The target is phage shock protein A from Pseudomonadota.

Target sequence: MALITRVSQLFRADVNAVLDRMEEPEILLKQAVRDMEEALTKDDHRVKVIELELKQVASRQSELEQRLGQVTEELDLCFDTGNEALARTLLKRKLESERYLNYLARKQQEFREAGEALKKRIDENRSRLESMRQKAELLAGSENEETQHNSWNEPDFMRQFAVNEDDIELAFLREKQRRTRS

Starting binder: SSSRERLIRRLREEFEEELEAILKEIEDIEEASDDDDDDLEVEVKLNELIWDLIILIAEFLVDIIPVKS

Folding the sequences together gives this model.
Amino acid sequence: MALITRVSQLFRADVNAVLDRMEEPEILLKQAVRDMEEALTKDDHRVKVIELELKQVASRQSELEQRLGQVTEELDLCFDTGNEALARTLLKRKLESERYLNYLARKQQEFREAGEALKKRIDENRSRLESMRQKAELLAGSENEETQHNSWNEPDFMRQFAVNEDDIELAFLREKQRRTRS
Amino acid sequence: SSSRERLIRRLREEFEEELEAILKEIEDIEEASDDDDDDLEVEVKLNELIWDLIILIAEFLVDIIPVKS
Repeated sequence: MALITRVSQLFRADVNAVLDRMEEPEILLKQAVRDMEEALTKDDHRVKVIELELKQVASRQSELEQRLGQVTEELDLCFDTGNEALARTLLKRKLESERYLNYLARKQQEFREAGEALKKRIDENRSRLESMRQKAELLAGSENEETQHNSWNEPDFMRQFAVNEDDIELAFLREKQRRTRS
Repeated sequence: SSSRERLIRRLREEFEEELEAILKEIEDIEEASDDDDDDLEVEVKLNELIWDLIILIAEFLVDIIPVKS
């Protein structure tokens, strides 16, 4: 993080050097607010990853429970007919599946606890972000009289996303090569 | 001005202690985490520490910026 590095370097100087060398603390504060927003976005994404993992565990559990039901029916038949060798094979599969179900149940609980903790942290941090955003706006308030009506229409803002013809051609060639390889 | 200087000096001392503690914890996690690098737990912990660092910096900046009268 460029902000963290810059402030850390100034911090190693004395307090007067921090005041004298801090370029524009209002701009740095706006950067910090943006970095807070980015960090929350990463945590929101991680919640979605955890939710996806929980769905995958539940799907795997459902498949395994269905197979265990089938094995149990087959075991009943094996004991009714006295097929001891097949019964031992089915018991091995049943025991291994039950151990895997126990493993999946533990993973499920771990993901639930991690997800709940992360959601609670996100809620706390979102409240702090909103408070900090309001402070940053107050401390910089007289500078932004015109930003209300054209923030996303400004040509300079959009130039950071601009793509030229060379970029398009290179991307096209890479996609074509990628698709030809299979 | 002199009361503001004392405030900033106090904030620097608090900031320095917390900053170094957070950086040390990040360093310790990065040294330990080369064993299993696909872990969600490490990424969540690192992002938590980065958040703490950013908020620490932001709070420091809020305190040193003069409020308009």

All structures and outcomes here are computed predictions, and none has been tested by experiment.

## Variant 1: L40G, I54V, A58R, F60W

Binder L40 rests on target R46 and I50, I54 on target M1, I4, A32, D35 and M36, and A58 on target M132, while F60 grazes target M22. How is this variant predicted to bind compared with the starting design?

Far more weakly, with no reliable placement on the target. Lost nonpolar surface or crowding by arginine could contribute. The starting design remains the running best.

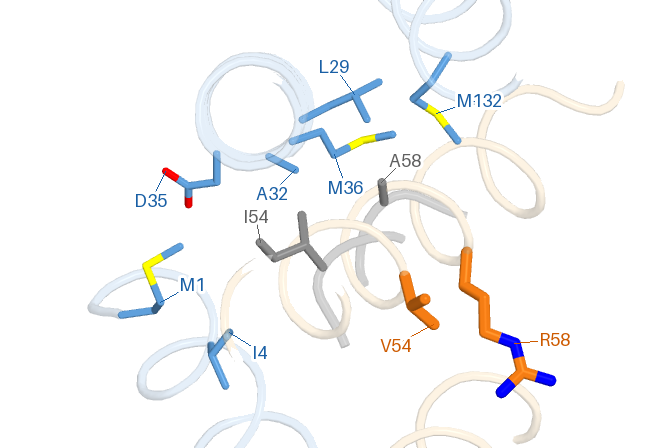
I54V and A58R laid onto the earlier pose near target M36 and M132, with old side chains gray, new ones orange and target residues blue. These views use one predicted model apiece and draw its polar contacts as dashes; only those that persist from model to model count as bonds in the text.

## Variant 2: I65T

Binder I65 lies against target P25, E26, L29 and L139. Is the threonine variant a stronger or weaker predicted binder than the running best?

A weaker one. The binder shifts, and T65 keeps only target P25 and L139. The shorter side chain probably covers this largely nonpolar patch less well.

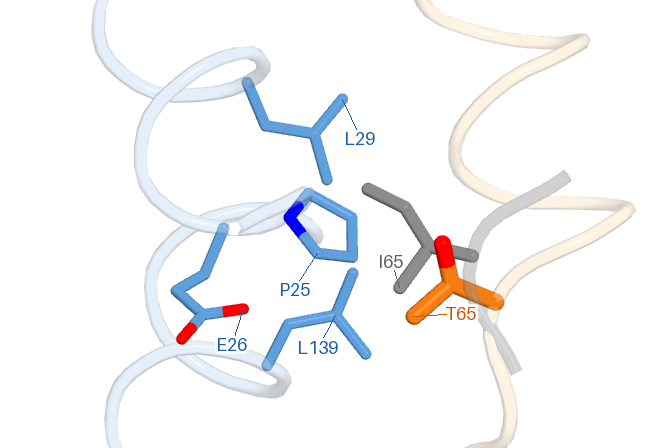
I65T with target P25, E26, L29 and L139.

## Variant 3: I8K

Binder I8, on the first helix, touches target L19. Is lysine here predicted to improve on the running best?

No, it is a step backward. K8 finds no lasting partner, and the binder moves, losing hydrogen bonds to target A39 and N125. A charged side chain likely makes a poor neighbor for leucine.

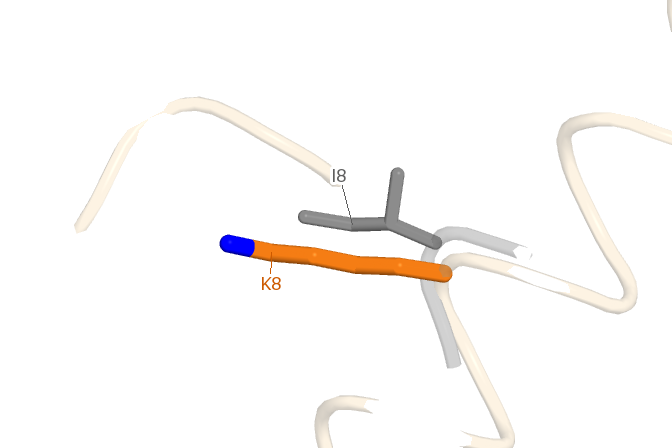
I8K, with the old binder laid onto the new pose and no target residue close enough to draw.

## Variant 4: R12P, E43L, N47H, E59Q

Binder R12 touches target V15, E43 and E59 form salt bridges with target R46 and R128, and N47 hydrogen-bonds to target D43 and the A39 backbone. Would predicted binding be better or worse after these mutations?

Worse. H47 still bonds to target D43, but P12 and L43 lose steady contact and Q59 only brushes target M132. Losing two salt bridges and putting proline in a helix are both plausible costs.

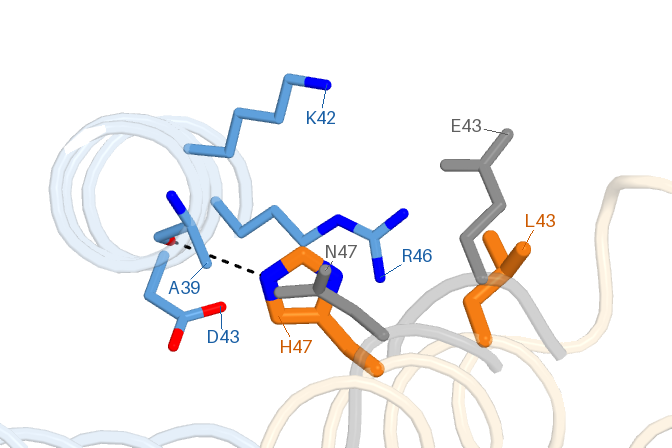
N47H and E43L with target A39, D43 and R46.

## Variant 5: I65V

Valine removes one carbon from binder I65, which contacts target P25, E26, L29 and L139. How does predicted binding compare with the running best?

It is far weaker, and no dependable pose emerges. The patch may need isoleucine's reach, though the contacts do not explain why valine fares worse than threonine.

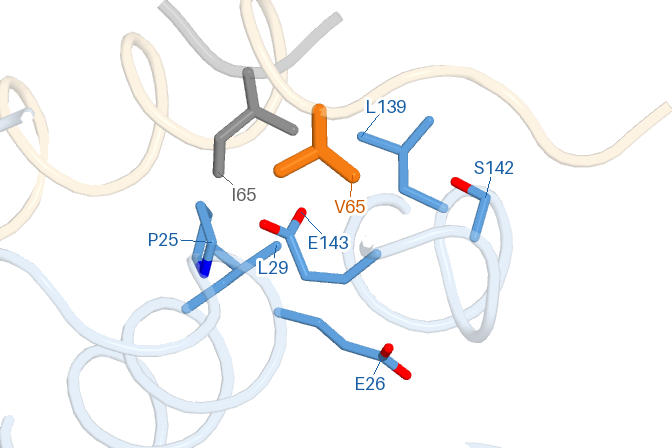
I65V with target P25, E26, L29 and L139.

## Variant 6: E48Q, I54M, F60L, K68N

Binder E48 contacts target R121, and I54 sits among target M1, I4, A32, D35 and M36. Binder F60 and K68 skim target M22 and S142. Does the prediction make this a stronger binder or a weaker one?

A weaker one. In a shifted pose, Q48 keeps target R121, but M54 holds only target D35 and M36, and binder L53 leaves target I4. Looser packing against the target's N-terminal end may be responsible.

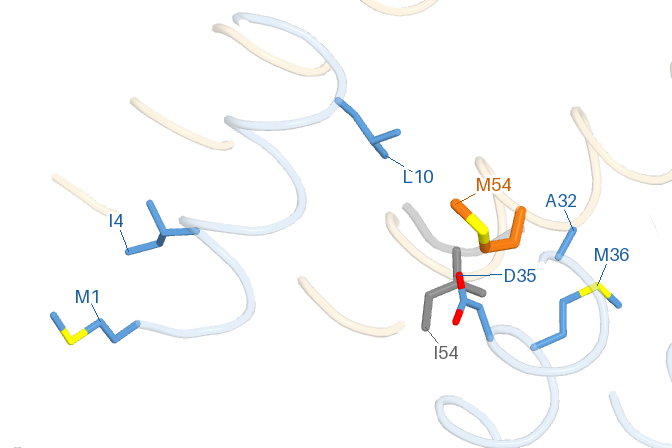
I54M with target M1, I4, A32, D35 and M36.

## Variant 7: E16A, L40E, N47S, I54K

Binder E16 touches target F11, L40 touches target R46 and I50, N47 bonds to target A39 and D43, and I54 nestles beside target M36. Is this variant a predicted improvement?

No, it is a large step backward, without a trustworthy pose. Burying lysine among mostly nonpolar neighbors could be costly, but it is not tested alone.

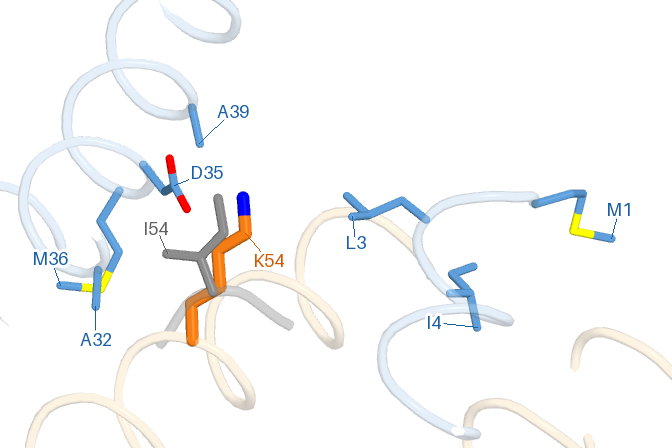
I54K with target I4, A32, D35 and M36.

## Variant 8: L40V

Binder L40 leans on target R46 and I50. Should the binder do better or worse with valine?

Worse, the prediction says. V40 touches target F111 in place of both former partners. Valine's shorter reach and lower preference for helices may each matter.

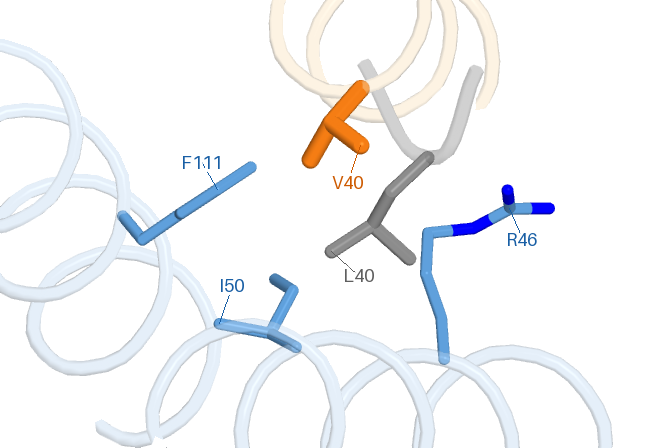
L40V with target R46, I50 and F111.

## Variant 9: R12F, L19Y, E59V, L61M

Binder R12 touches target V15, L19 touches target F11, E59 pairs with target R128, and L61 lies on target M22, P25, L28 and L29. How is this variant expected to bind?

Much more weakly than the running best, with no settled position. Two bulky rings and a lost salt bridge are possible causes that cannot be separated here.

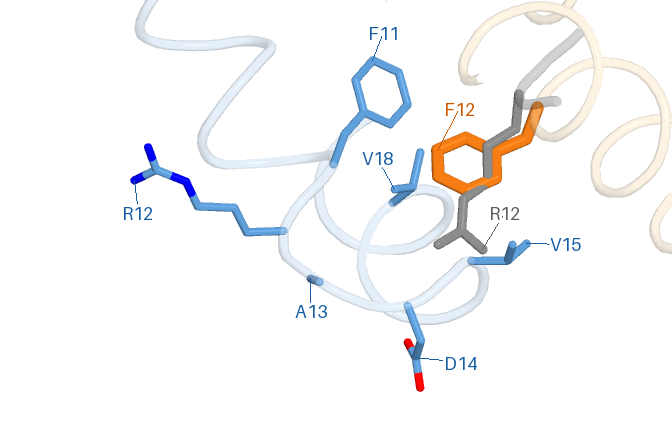
R12F with target F11, V15 and V18.

## Variant 10: I65M

Methionine offers a longer, unbranched alternative to binder I65 beside target P25, E26, L29 and L139. Is the predicted binder stronger or weaker?

Weaker. M65 keeps all four partners, but the pose shifts and binder F15 leaves target V7 and F11. With the threonine and valine results, this suggests that exact shape matters at position 65.

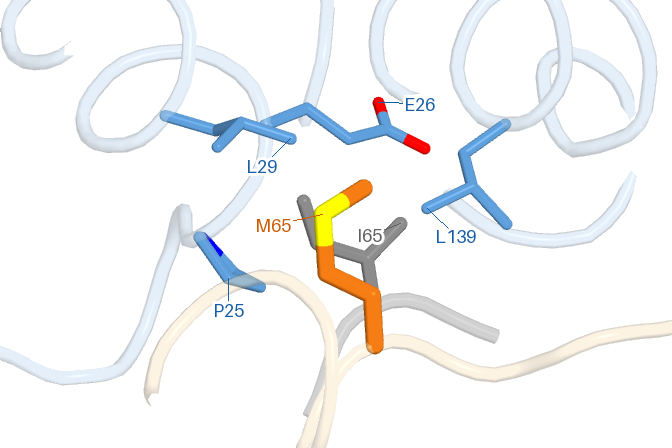
I65M with target P25, E26, L29 and L139, the old binder laid onto the new pose.

## Variant 11: E48Q

Binder E48 rests against target R121 and hydrogen-bonds to it through backbone. Is glutamine alone predicted to be an improvement?

No, it is roughly equal, so the running best stays. Q48 still touches and hydrogen-bonds to target R121. The charge appears dispensable in this pose, which points to the other mutations in variant 6.

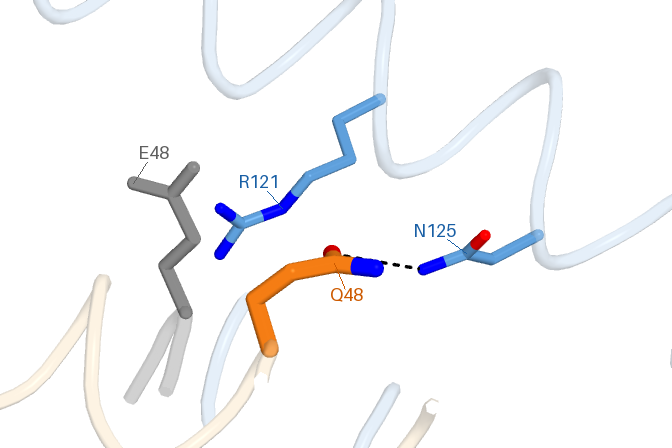
E48Q with target R121 and N125.

## Variant 12: W51H, L53F, I54F, I57S

Binder W51 lies on target M36, L40 and N125, hydrogen-bonding to the last. Binder L53, I54 and I57 all touch target I4, among other contacts. Would these mutations make predicted binding better or worse?

Far worse, leaving no credible pose. Shrinking two side chains while enlarging two others probably spoils the fit at the center of the interface.

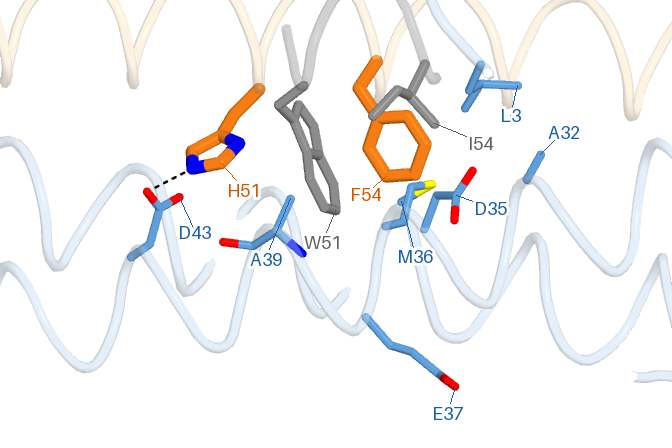
W51H and I54F with target A32, M36 and D43.

## Variant 13: E48W, W51H, F60L, I65L

Binder E48 contacts target R121, W51 spans target M36, L40 and N125, F60 grazes target M22, and I65 covers the target's L29 patch. How does this variant compare with the running best?

It is predicted to bind far more weakly and cannot be placed reliably. Losing tryptophan's broad face at 51 and reshaping position 65 are both suspects.

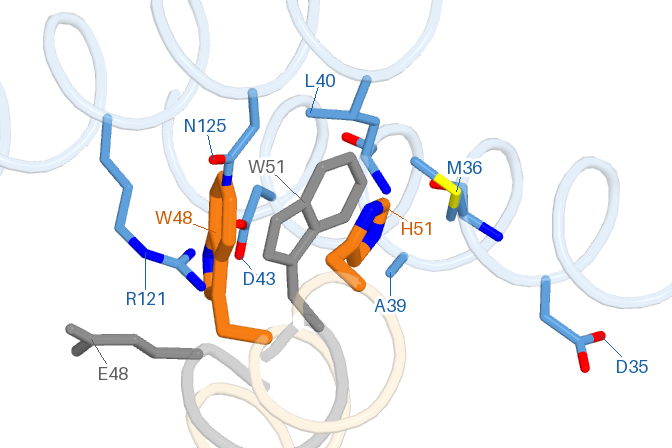
W51H and E48W laid onto the earlier pose near target M36, R121 and N125.

## Variant 14: L40W, E48A, I57L, I65R

Binder L40 touches target R46 and I50, E48 touches target R121, I57 touches target L3, I4 and V7, and I65 meets target L29 and L139. Is this a stronger or weaker predicted binder?

A much weaker one, again lacking a convincing pose. Arginine seems ill suited to the leucines around position 65, although the other mutations may share responsibility.

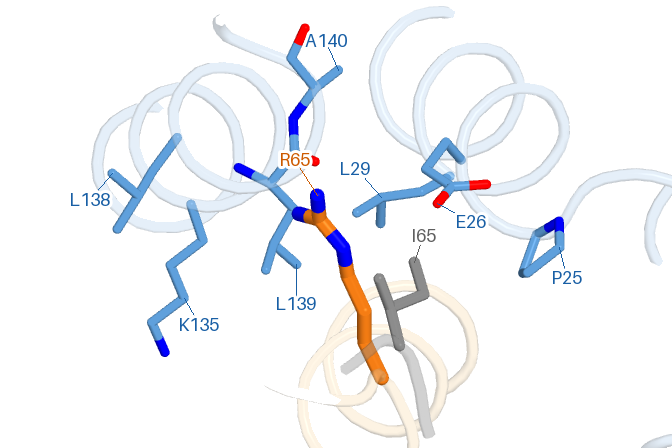
I65R laid onto the earlier pose near target P25, L29 and L139.

## Variant 15: I55L, I57T, A58L, E59V

Binder I55 touches target M36 and R128, I57 touches target L3, I4 and V7, A58 faces target M132, and E59 pairs with target R128. Does the prediction show an improvement?

No, a large setback, with no clear binding position. Leucine may overfill the space at 58, and valine cannot form a salt bridge.

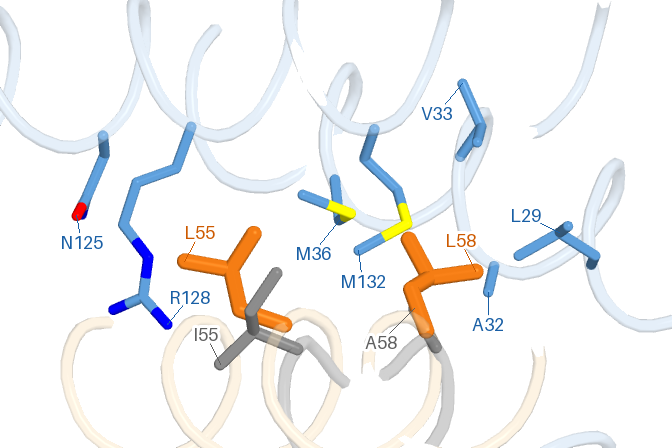
A58L and I55L laid onto the earlier pose near target M36, R128 and M132.

## Variant 16: L23I, E48D, I55D, I57N

Binder L23 has no regular target partner. Binder E48 contacts target R121, I55 touches target M36 and R128, and I57 touches target L3, I4 and V7. Would predicted binding be better or worse?

Better, and all four mutations carry forward in the new running best. The pose shifts: I23 reaches target S8, N57 meets target F11, and D55 keeps both former neighbors. Binder D48 and E16 gain salt bridges to target R121 and R12. Better charge pairing may help, but no single mutation can be credited.

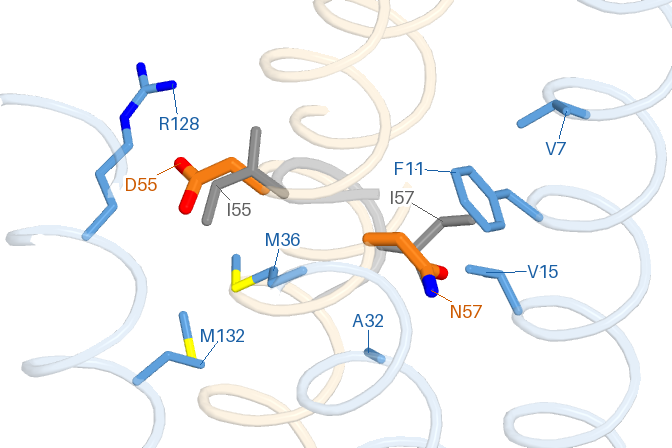
I57N and I55D with target F11, M36 and R128.

## Variant 17: I54L

In the new running best, binder I54 touches target F11 and M36. How is the leucine variant predicted to bind by comparison?

More tightly, so I54L is kept. L54 adds target D35, and binder D55 gains a salt bridge to target R128, though binder N47 loses its bond to target D43. Leucine's branch, farther from the backbone, probably fits the shifted site better.

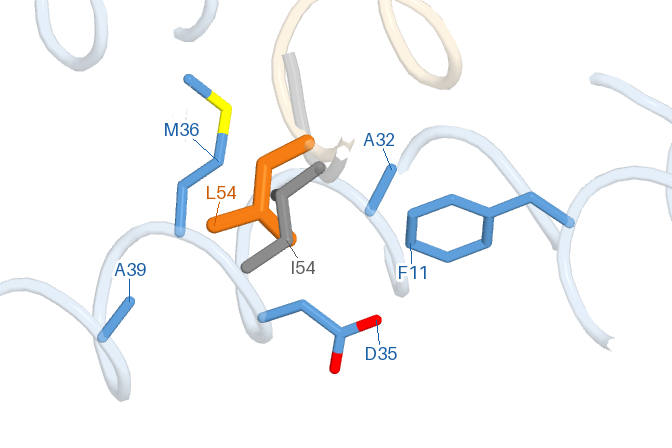
I54L with target F11, D35 and M36.

## What the target wants

The best design overall carries L23I, E48D, I54L, I55D and I57N, and is predicted to bind far better than the start.

Final binder: SSSRERLIRRLREEFEEELEAIIKEIEDIEEASDDDDDDLEVEVKLNDLIWDLLDLNAEFLVDIIPVKS

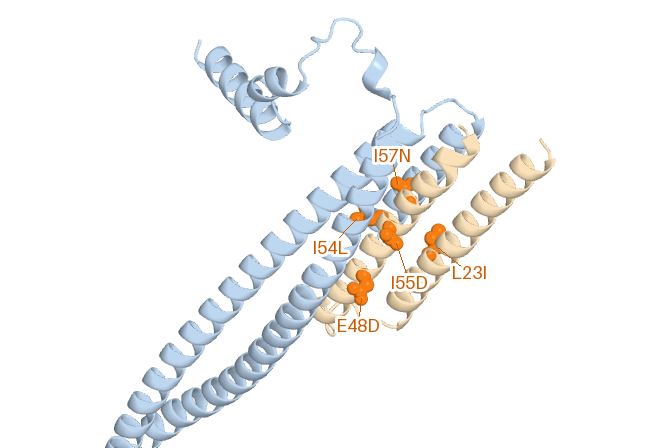
The final complex, target pale blue and binder pale orange, with side chains that differ from the start as orange spheres.

The predictions favor a largely nonpolar face on the binder's second helix. Binder W51 covers target M36, A39 and L40, L54 fits against target F11 and M36, and a small A58 faces target M132. Binder L61, V62 and I65 gather around target L29. Single mutations give the firmest evidence: isoleucine over threonine, valine or methionine at 65, leucine over valine at 40, and leucine over isoleucine at 54 in the later pose.

Around that face, the favored design sets acids against the target's basic residues: binder E43 with target R46, D48 with R121, D52 and D55 with R128, and E59 with K135. On the first helix, binder E16 and E20 pair with target R12, while F15 and I23 add packing. Binder position 57 accepts a polar asparagine beside target F11.

The predictions argue against reshaping binder position 65, shortening 40 or placing lysine at 8. They also appear to disfavor bulk at 58, charge at 54, histidine at 51 and removing the acid at 59, though these were tried only alongside other mutations.